Client: A methionine on one of the target's helices lies within reach of all three of this nanobody's binding loops. The target is a C-type cytochrome from Azoarcus taiwanensis.

Its sequence is: MIAVGLSLPAAQAAEWLPTVFTFGASSAVAADIAKGEELAPRCVACHGAGGNSTIPKYPRLCGQHEEYLLKSMLAFRDGQRDDPEMAPQVMIYEDEDLAGLAAYFAAQKCE

The starting nanobody is: QVQLQESGGGLVQPGGSLRLSCAASGTGARLGNAGWYRQAPGKERELVASITVGGSTYYAESVEGRFTISRDNVKNTLYLQMNSLKPEDTAMYYCRDAKSRSWGQGTQVTVSS

Predicted structure:
């Protein structure tokens, strides 16, 4: 009488290997609010201290959304928004300068 | 990647004229919004004139009516015609391309009697 050996199937190693999405580190420009504060005095003649403009043709910047401020300044610098007054004001700046200015004005309270 | 080369500076007497040029070169070099800045000794660099890709111009109050900025997109060159020069126009003049965020090395303008 041959004893039927119980062969247990080997525990199936998971055939499923989770697909790991590896996100490469993005080289995003980090906002430096202190850099923005250093540069902000150059904006005051038109936009007011802290971006609290009192001149109707110059928008208030105080408390504006940071992403919108950055997008707008990049657009003026890069030519997507054609404005002969704002273009020259931002043409001098690097990406990190504009990121800092956007963070600075977004953090300001409107008076 | 974009290199800017200014030329046309020099010594000139008051009331004289100079024409500055800024040639852009390098792989894919096309001027974006561009301008002329100047820096006198002991002063901050200041905007003199700018021109957008669409041709809209801006002039500092101190030079309006005396200076004319222009661009030649075929030659990829920025110009500054400077007339009725005054001693206070004495400075190093720099070309700026906003698209590449490039500066030229500058050209000296000296207005002296």
């Amino acid at each position: 009488m041959i004893a039927v050996g119980l062969s247990l199937p080997a525990a199936q190693a998971a055939e499923w290997l989770p697909t790991v999405f590896t996100f490469g580190a993005s080289s995003a420009v980090a906002a430096d609010i202190a850099k923005g504060e250093e540069l902000a005095p150059r904006c005051v003649a038109c936009h007011g201290a802290g971006g609290n403009s009192t001149i109707p043709k110059y928008p208030r910047l105080c408390g504006q959304h940071e992403e919108y401020l950055l997008k707008s300044m990049l657009a003026f610098r890069d030519g997507q928004r054609d404005d002969p007054e704002m273009a020259p004001q931002v043409m001098i700046y690097e990406d990190e300068d504009l990121a800092g200015l956007a963070a600075y004005f977004a953090a300001q309270k409107c008076e | 990647q974009v290199q800017l080369q200014e030329s046309g500076g020099g010594l000139v007497q008051p009331g004289g004229s100079l024409r500055l040029s800024c040639a852009a070169s390098g792989t894919g070099a096309r001027l974006g919004n561009a301008g002329w800045y100047r820096q006198a000794p002991g002063k901050e660099r200041e905007l003199v004139a700018s021109i957008t890709v669409g041709g809209s111009t801006y002039y500092a109050e101190s030079v309006e009516g005396r200076f004319t900025i222009s661009r030649d997109n075929v030659k990829n060159t920025l110009y500054l015609q400077m007339n009725s020069l005054k001693p206070e126009d004495t400075a190093m003049y720099y070309c700026r391309d906003a698209k590449s965020r490039s500066w030229g090395q500058g050209t000296q303008v000296t207005v002296s009697s």

Consultant: That is Met91, numbering each chain sequentially, with no antibody scheme. The site also includes the target's Pro84, Pro88 and Ile92, and the charged Arg77, Asp78, Asp82 and Glu94. Every structure and binding outcome here comes from computation, not experiment.

Client: The first trial is Thr52Asn+Ala98Thr. The binder's Thr52 hydrogen-bonds to target Asp82, and its Ala98 rests against Arg77 and Met91. Would the variant bind more weakly than the start, or more strongly?

Consultant: More weakly, by prediction, so the start remains the working design. No reliable pose emerges, so contacts cannot explain the loss.

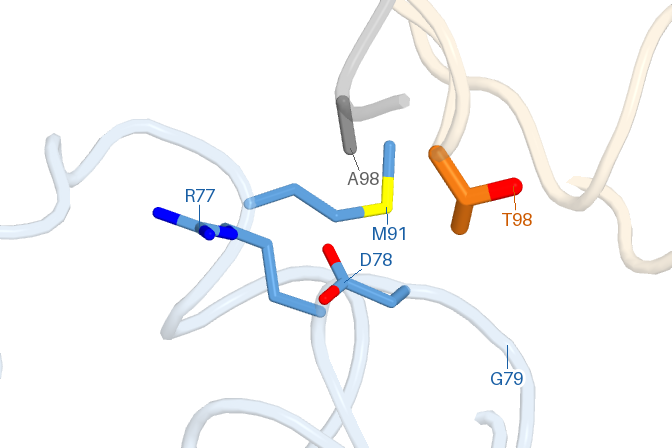
Ala98Thr beside target Arg77, Asp78 and Met91, with the old side chain gray, the new one orange and target residues blue. Dashes in these pictures mark polar contacts in a single prediction; some don't hold up in repeat predictions, and the text doesn't count them.

Client: In Gly32Arg+Ala98Gly, CDR1's Gly32 has no stable contact, while CDR3's Ala98 meets target Arg77 and Met91. Should this be considered a gain-of-binding variant?

Consultant: Yes, it gains predicted binding, and both edits enter the working design. Arg32 hydrogen-bonds to the target's Gly79 backbone, Gly98's backbone bonds to Arg77, and binder Lys99 settles against Asp78. Removing a methyl group may let CDR3's backbone approach more closely, though this trial doesn't separate the edits.

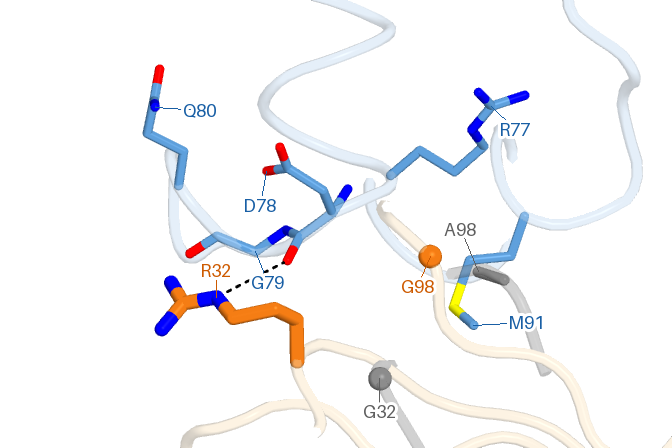
Ala98Gly and Gly32Arg with target Arg77, Asp78, Gly79 and Met91.

Client: CDR1's Asn33 hydrogen-bonds to the target backbone at Phe76 and Asp78, and touches Gly79 and Met91. Is binding enhanced by Asn33Ser?

Consultant: No, it is diminished in the model, and Asn33 stays. Serine only grazes the site, and a new backbone bond from binder Gly54 to target Asp82 doesn't compensate. Serine is probably too short to replace the amide's hydrogen bonding.

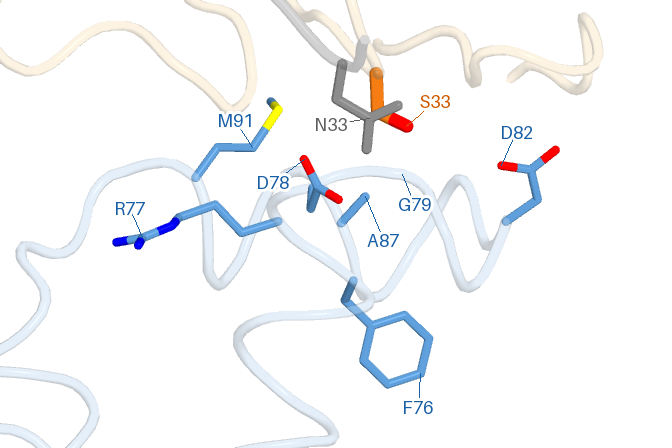
Asn33Ser among target Phe76, Gly79, Asp82, Ala87 and Met91.

Client: In CDR2, Gly54 brushes target Asp82 and Tyr58 lies on Pro88. Is Gly54Arg+Tyr58Ile neutral for binding?

Consultant: No, it's predicted to be detrimental and is dropped. Arg54 leans on target Asp82 without a salt bridge, while Ile58 meets Pro84 and Glu85. Leaving Pro88 might cost something, but either edit could be responsible.

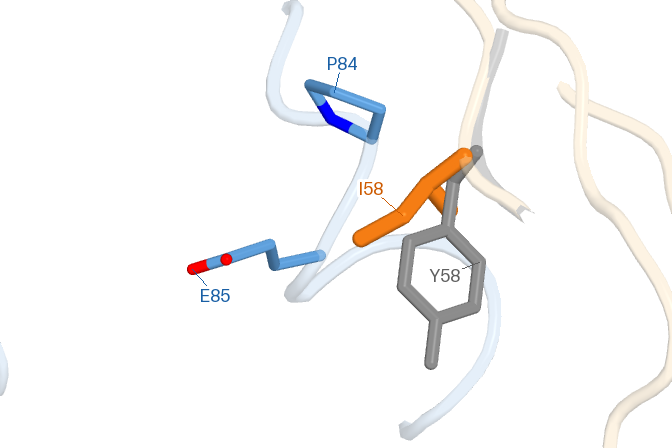
Tyr58Ile near target Pro84 and Glu85, with the old binder laid onto the new pose.

Client: Next is Arg32Tyr+Gly35Pro+Tyr58Lys. Arg32 bonds to the target's Gly79 backbone, CDR1's Gly35 skims Met91, and Tyr58 covers Pro88. Weaker than the working design, or stronger?

Consultant: Much weaker, the prediction says, so nothing is kept. Tyr32 loses the hydrogen bond, Pro35 makes no lasting contact, and Lys58 still reaches target Pro88. Proline lacks a backbone NH and may disturb its strand, although that edit isn't isolated.

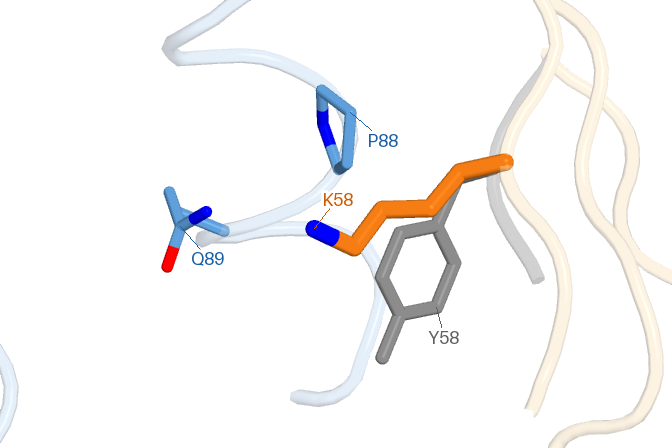
Tyr58Lys beside target Pro88 and Gln89.

Client: CDR2's Ser50, Ser56 and Tyr58 touch target Met91, Pro84 and Pro88, respectively. Should Ser50Met+Ser56Ala+Tyr58Val count as a gain of binding?

Consultant: Yes, a computed gain, and all three join the working design. Met50 spans target Ala87, Pro88 and Met91, while Ala56 and Val58 keep the proline contacts. Binder Arg32 also gains a salt bridge to Asp78. Nonpolar side chains plausibly suit this nonpolar patch, but the credit belongs to the set.

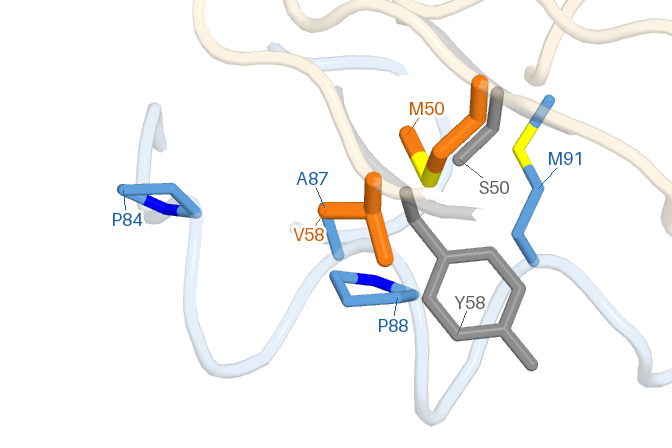
Ser50Met and Tyr58Val with target Pro84, Ala87, Pro88 and Met91.

Client: Binder Arg32 now has that salt bridge, plus hydrogen bonds to the target's Asp78 and Gly79 backbone. Does Arg32Thr enhance binding?

Consultant: No, predicted binding is essentially unaltered, and Arg32 stays. Thr32 hardly reaches target Asp78, while binder Asn33 and Tyr37 pick up Met91 and Ile92. Either these contacts compensate, or arginine's bonds contribute less than their appearance suggests.

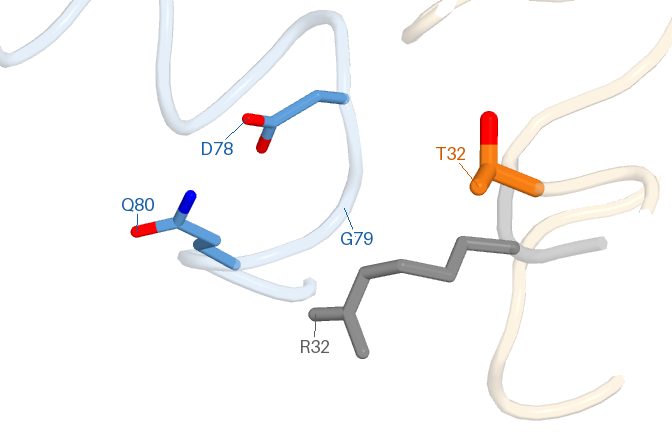
Arg32Thr near target Asp78, Gly79 and Gln80.

Client: Binder Val53 sits against target Gly79 and Asp82, Arg96 pairs with Glu94, and Gly98's backbone bonds to Arg77. Is Val53Gln+Arg96Ser+Gly98Ala neutral?

Consultant: No, it's highly detrimental in the model and is discarded. Gln53 makes only glancing contacts, Ser96 loses the salt bridge, and Ala98 touches target Arg77 and Met91 without the backbone bond. Losing those CDR3 polar interactions is a plausible cause, though the edits' shares are unknown.

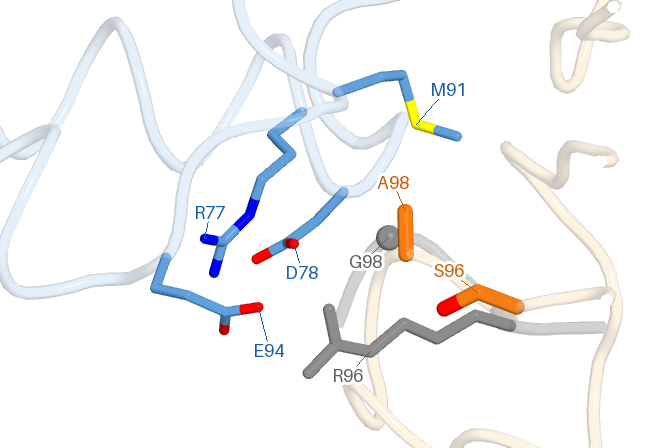
Gly98Ala and Arg96Ser with target Arg77, Met91 and Glu94.

Client: Take Gly98Arg alone, replacing the glycine bonded to target Arg77. Would it bind more weakly or more strongly?

Consultant: Far more weakly, by prediction, so glycine stays. Arg98 forms a salt bridge with target Glu94 and bonds to the Met91 and Tyr93 backbone, but it sits beside positively charged Arg77 and the pose shifts. Bulk and repulsion seem to outweigh the new bonds.

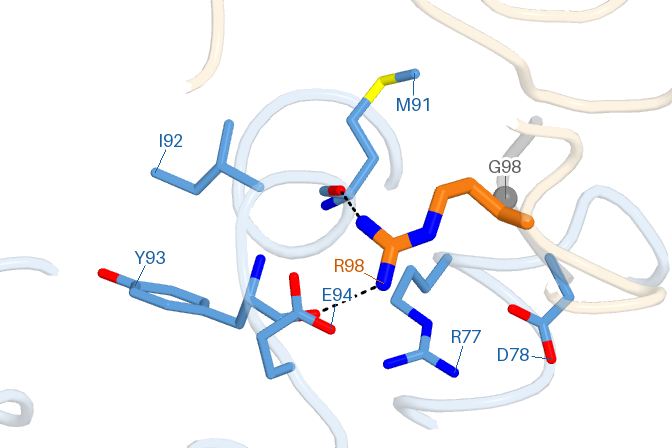
Gly98Arg among target Arg77, Met91, Tyr93 and Glu94.

Client: Binder Arg32 engages target Asp78 and Gly79, Val58 touches Pro88, and CDR3's Arg101 lies against Arg77 while pairing with Glu94. Is Arg32Tyr+Val58Arg+Arg101Lys a gain-of-binding variant?

Consultant: No, it loses much predicted binding and is set aside. Tyr32 merely rests on target Asp78, Arg58 trades Pro88 for a bond to Pro84's backbone, and Lys101 pairs with Asp95. Preserving a charge need not preserve its partner, though any of these edits could drive the loss.

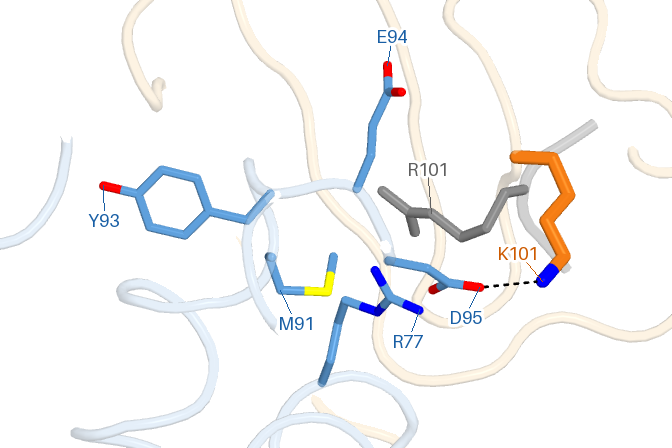
Arg101Lys with target Arg77, Glu94 and Asp95.

Client: CDR3's Asp97 only brushes target Met91. Is Asp97Tyr neutral as far as binding goes?

Consultant: No, the computed loss is large, and Asp97 stays. Tyrosine likewise scarcely meets Met91. Binder Tyr37 gains contacts and Arg32 loses its salt bridge, which hardly explains the result. Perhaps Asp97 supports the loop's shape.

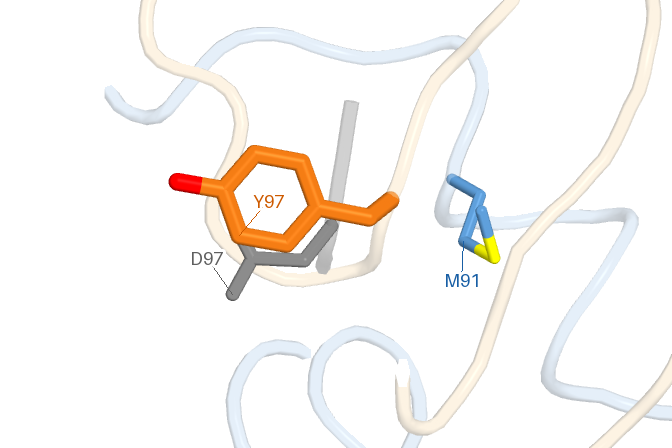
Asp97Tyr beside target Met91.

Client: Binder Met50 covers target Ala87, Pro88 and Met91, and Arg101 contacts Arg77 and Glu94. Is binding enhanced by Met50Tyr+Arg101Tyr?

Consultant: No, it is predicted to fall sharply, and neither edit is kept. There is no dependable pose to read. Crowding at position 50 and losing the charge at 101 are only possibilities.

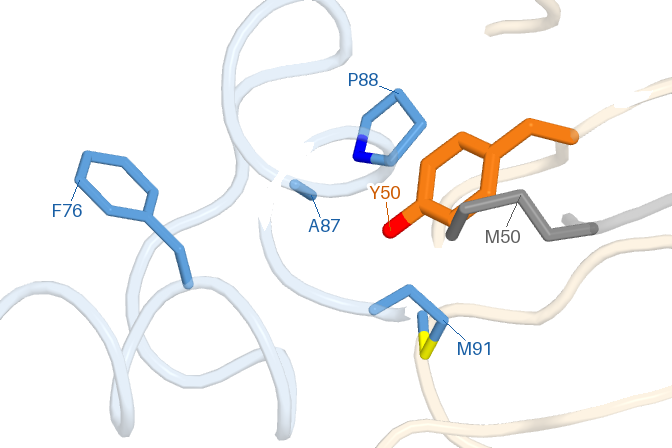
Met50Tyr with target Phe76, Ala87, Pro88 and Met91.

Client: Consider Asn33Arg+Arg96Met+Gly98Asp. Asn33 bonds to the target backbone from Phe76 to Asp78, Arg96 pairs with Glu94, and Gly98 bonds to Arg77. Weaker or stronger?

Consultant: Much weaker is the expectation, so the working design stands. The model cannot place this variant with confidence. Changing three polar contacts together may remove too much of what orients the loops.

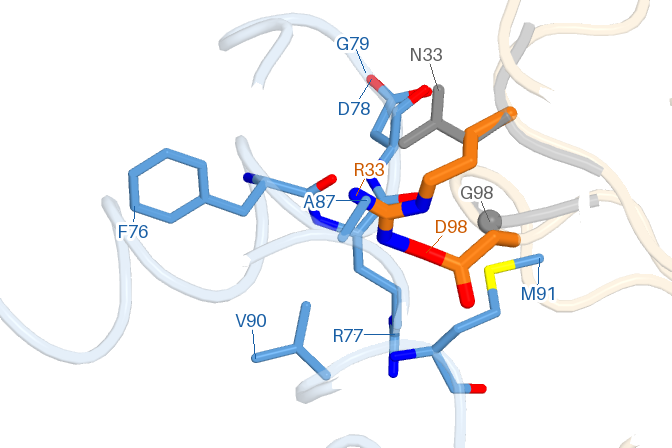
Asn33Arg and Gly98Asp, laid onto the earlier design's pose, near target Phe76, Arg77, Asp78 and Met91.

Client: Asn33Tyr changes only that backbone-binding asparagine. Should it be considered a gain?

Consultant: No, modelled binding drops steeply, and Asn33 remains. Tyr33 still bonds to the target's Phe76 and Arg77 backbone and adds Met91 contact. However, binder Tyr37 loses its bond to Met91's backbone, and Arg32 its salt bridge. The ring may fit only by displacing its neighbors.

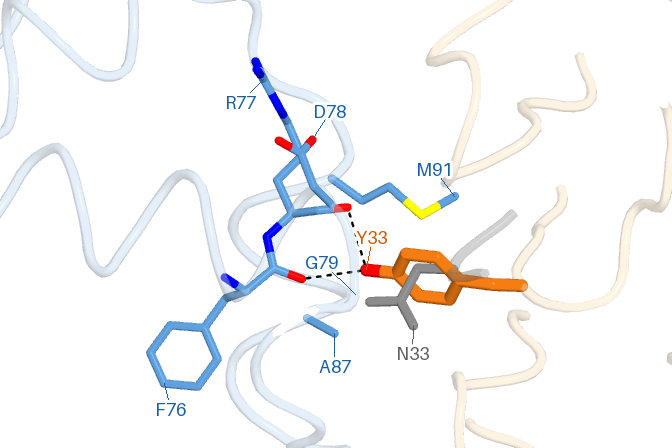
Asn33Tyr among target Phe76, Arg77, Asp78, Gly79 and Met91.

Client: Does Met50Phe enhance binding, where methionine lies across target Ala87, Pro88 and Met91?

Consultant: No, predicted binding is greatly diminished, so Met50 stays. Phenylalanine touches the same residues and the framework gains contacts, but binder Asn33 loses its bond to Arg77 and Arg32 its salt bridge. A rigid ring probably fits less well than a flexible chain, consistent with the trial containing Met50Tyr.

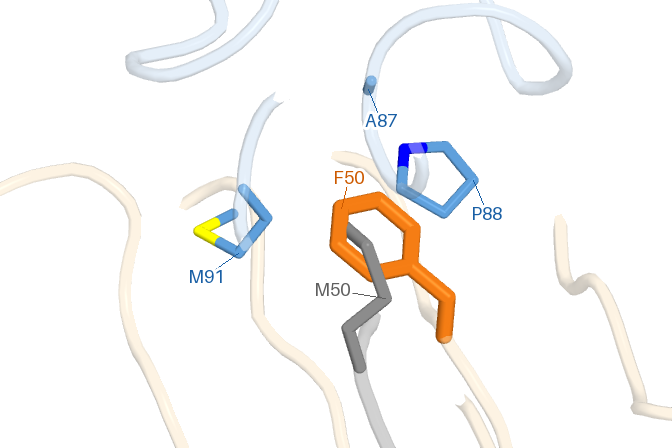
Met50Phe against target Ala87, Pro88 and Met91.

Client: Binder Gly35 just skims target Met91. Is Gly35Met a neutral change?

Consultant: No, it's predicted to be beneficial and joins the working design. Met35 lies against target Met91, binder Asn33 regains contact with it, and Thr52 meets Pro88. Methionine probably fills space that glycine leaves empty, without proline's backbone constraint. Arg32's salt bridge disappears here too, again suggesting it is dispensable.

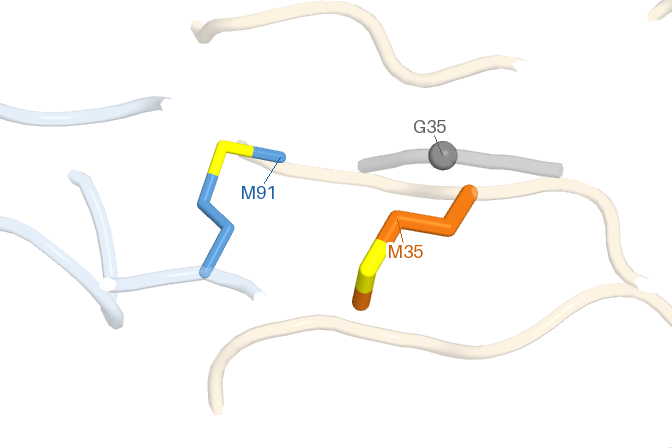
Gly35Met beside target Met91.

Client: Which design is best overall?

Consultant: The one carrying Gly32Arg+Gly35Met+Ser50Met+Ser56Ala+Tyr58Val+Ala98Gly. It is predicted to bind far better than the start, with a confidently modelled interface.

Its sequence is: QVQLQESGGGLVQPGGSLRLSCAASGTGARLRNAMWYRQAPGKERELVAMITVGGATVYAESVEGRFTISRDNVKNTLYLQMNSLKPEDTAMYYCRDGKSRSWGQGTQVTVSS

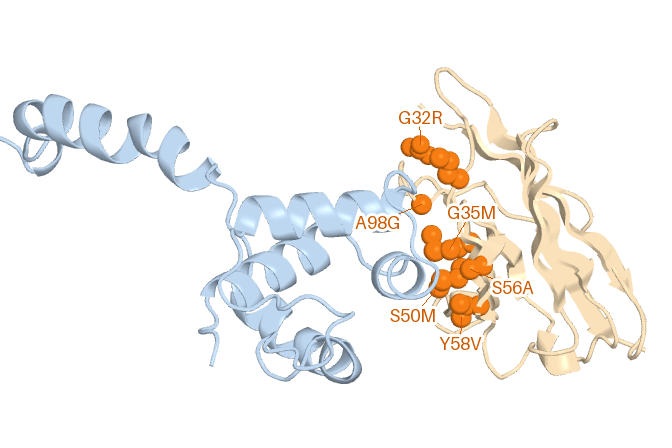
The final complex, with the target pale blue, the binder pale orange and side chains that differ from the start as orange spheres.

Client: What does this target want from a binder?

Consultant: The predictions favor flexible nonpolar side chains around target Met91 and Pro88, here binder Met35 and Met50, with compact Ala56 and Val58 against Pro84 and Pro88. They favor asparagine at binder position 33 to bond with the target's Phe76 and Arg77 backbone, and glycine at 98. They also support keeping Asp97, and keeping Arg96 and Arg101 facing target Glu94, although neither arginine is edited alone. Position 32 accepts arginine or threonine.

They disfavor aromatic rings at binder positions 33, 50 and 97, shortening 33 to serine, bulk at 98 beside target Arg77, and possibly proline at 35.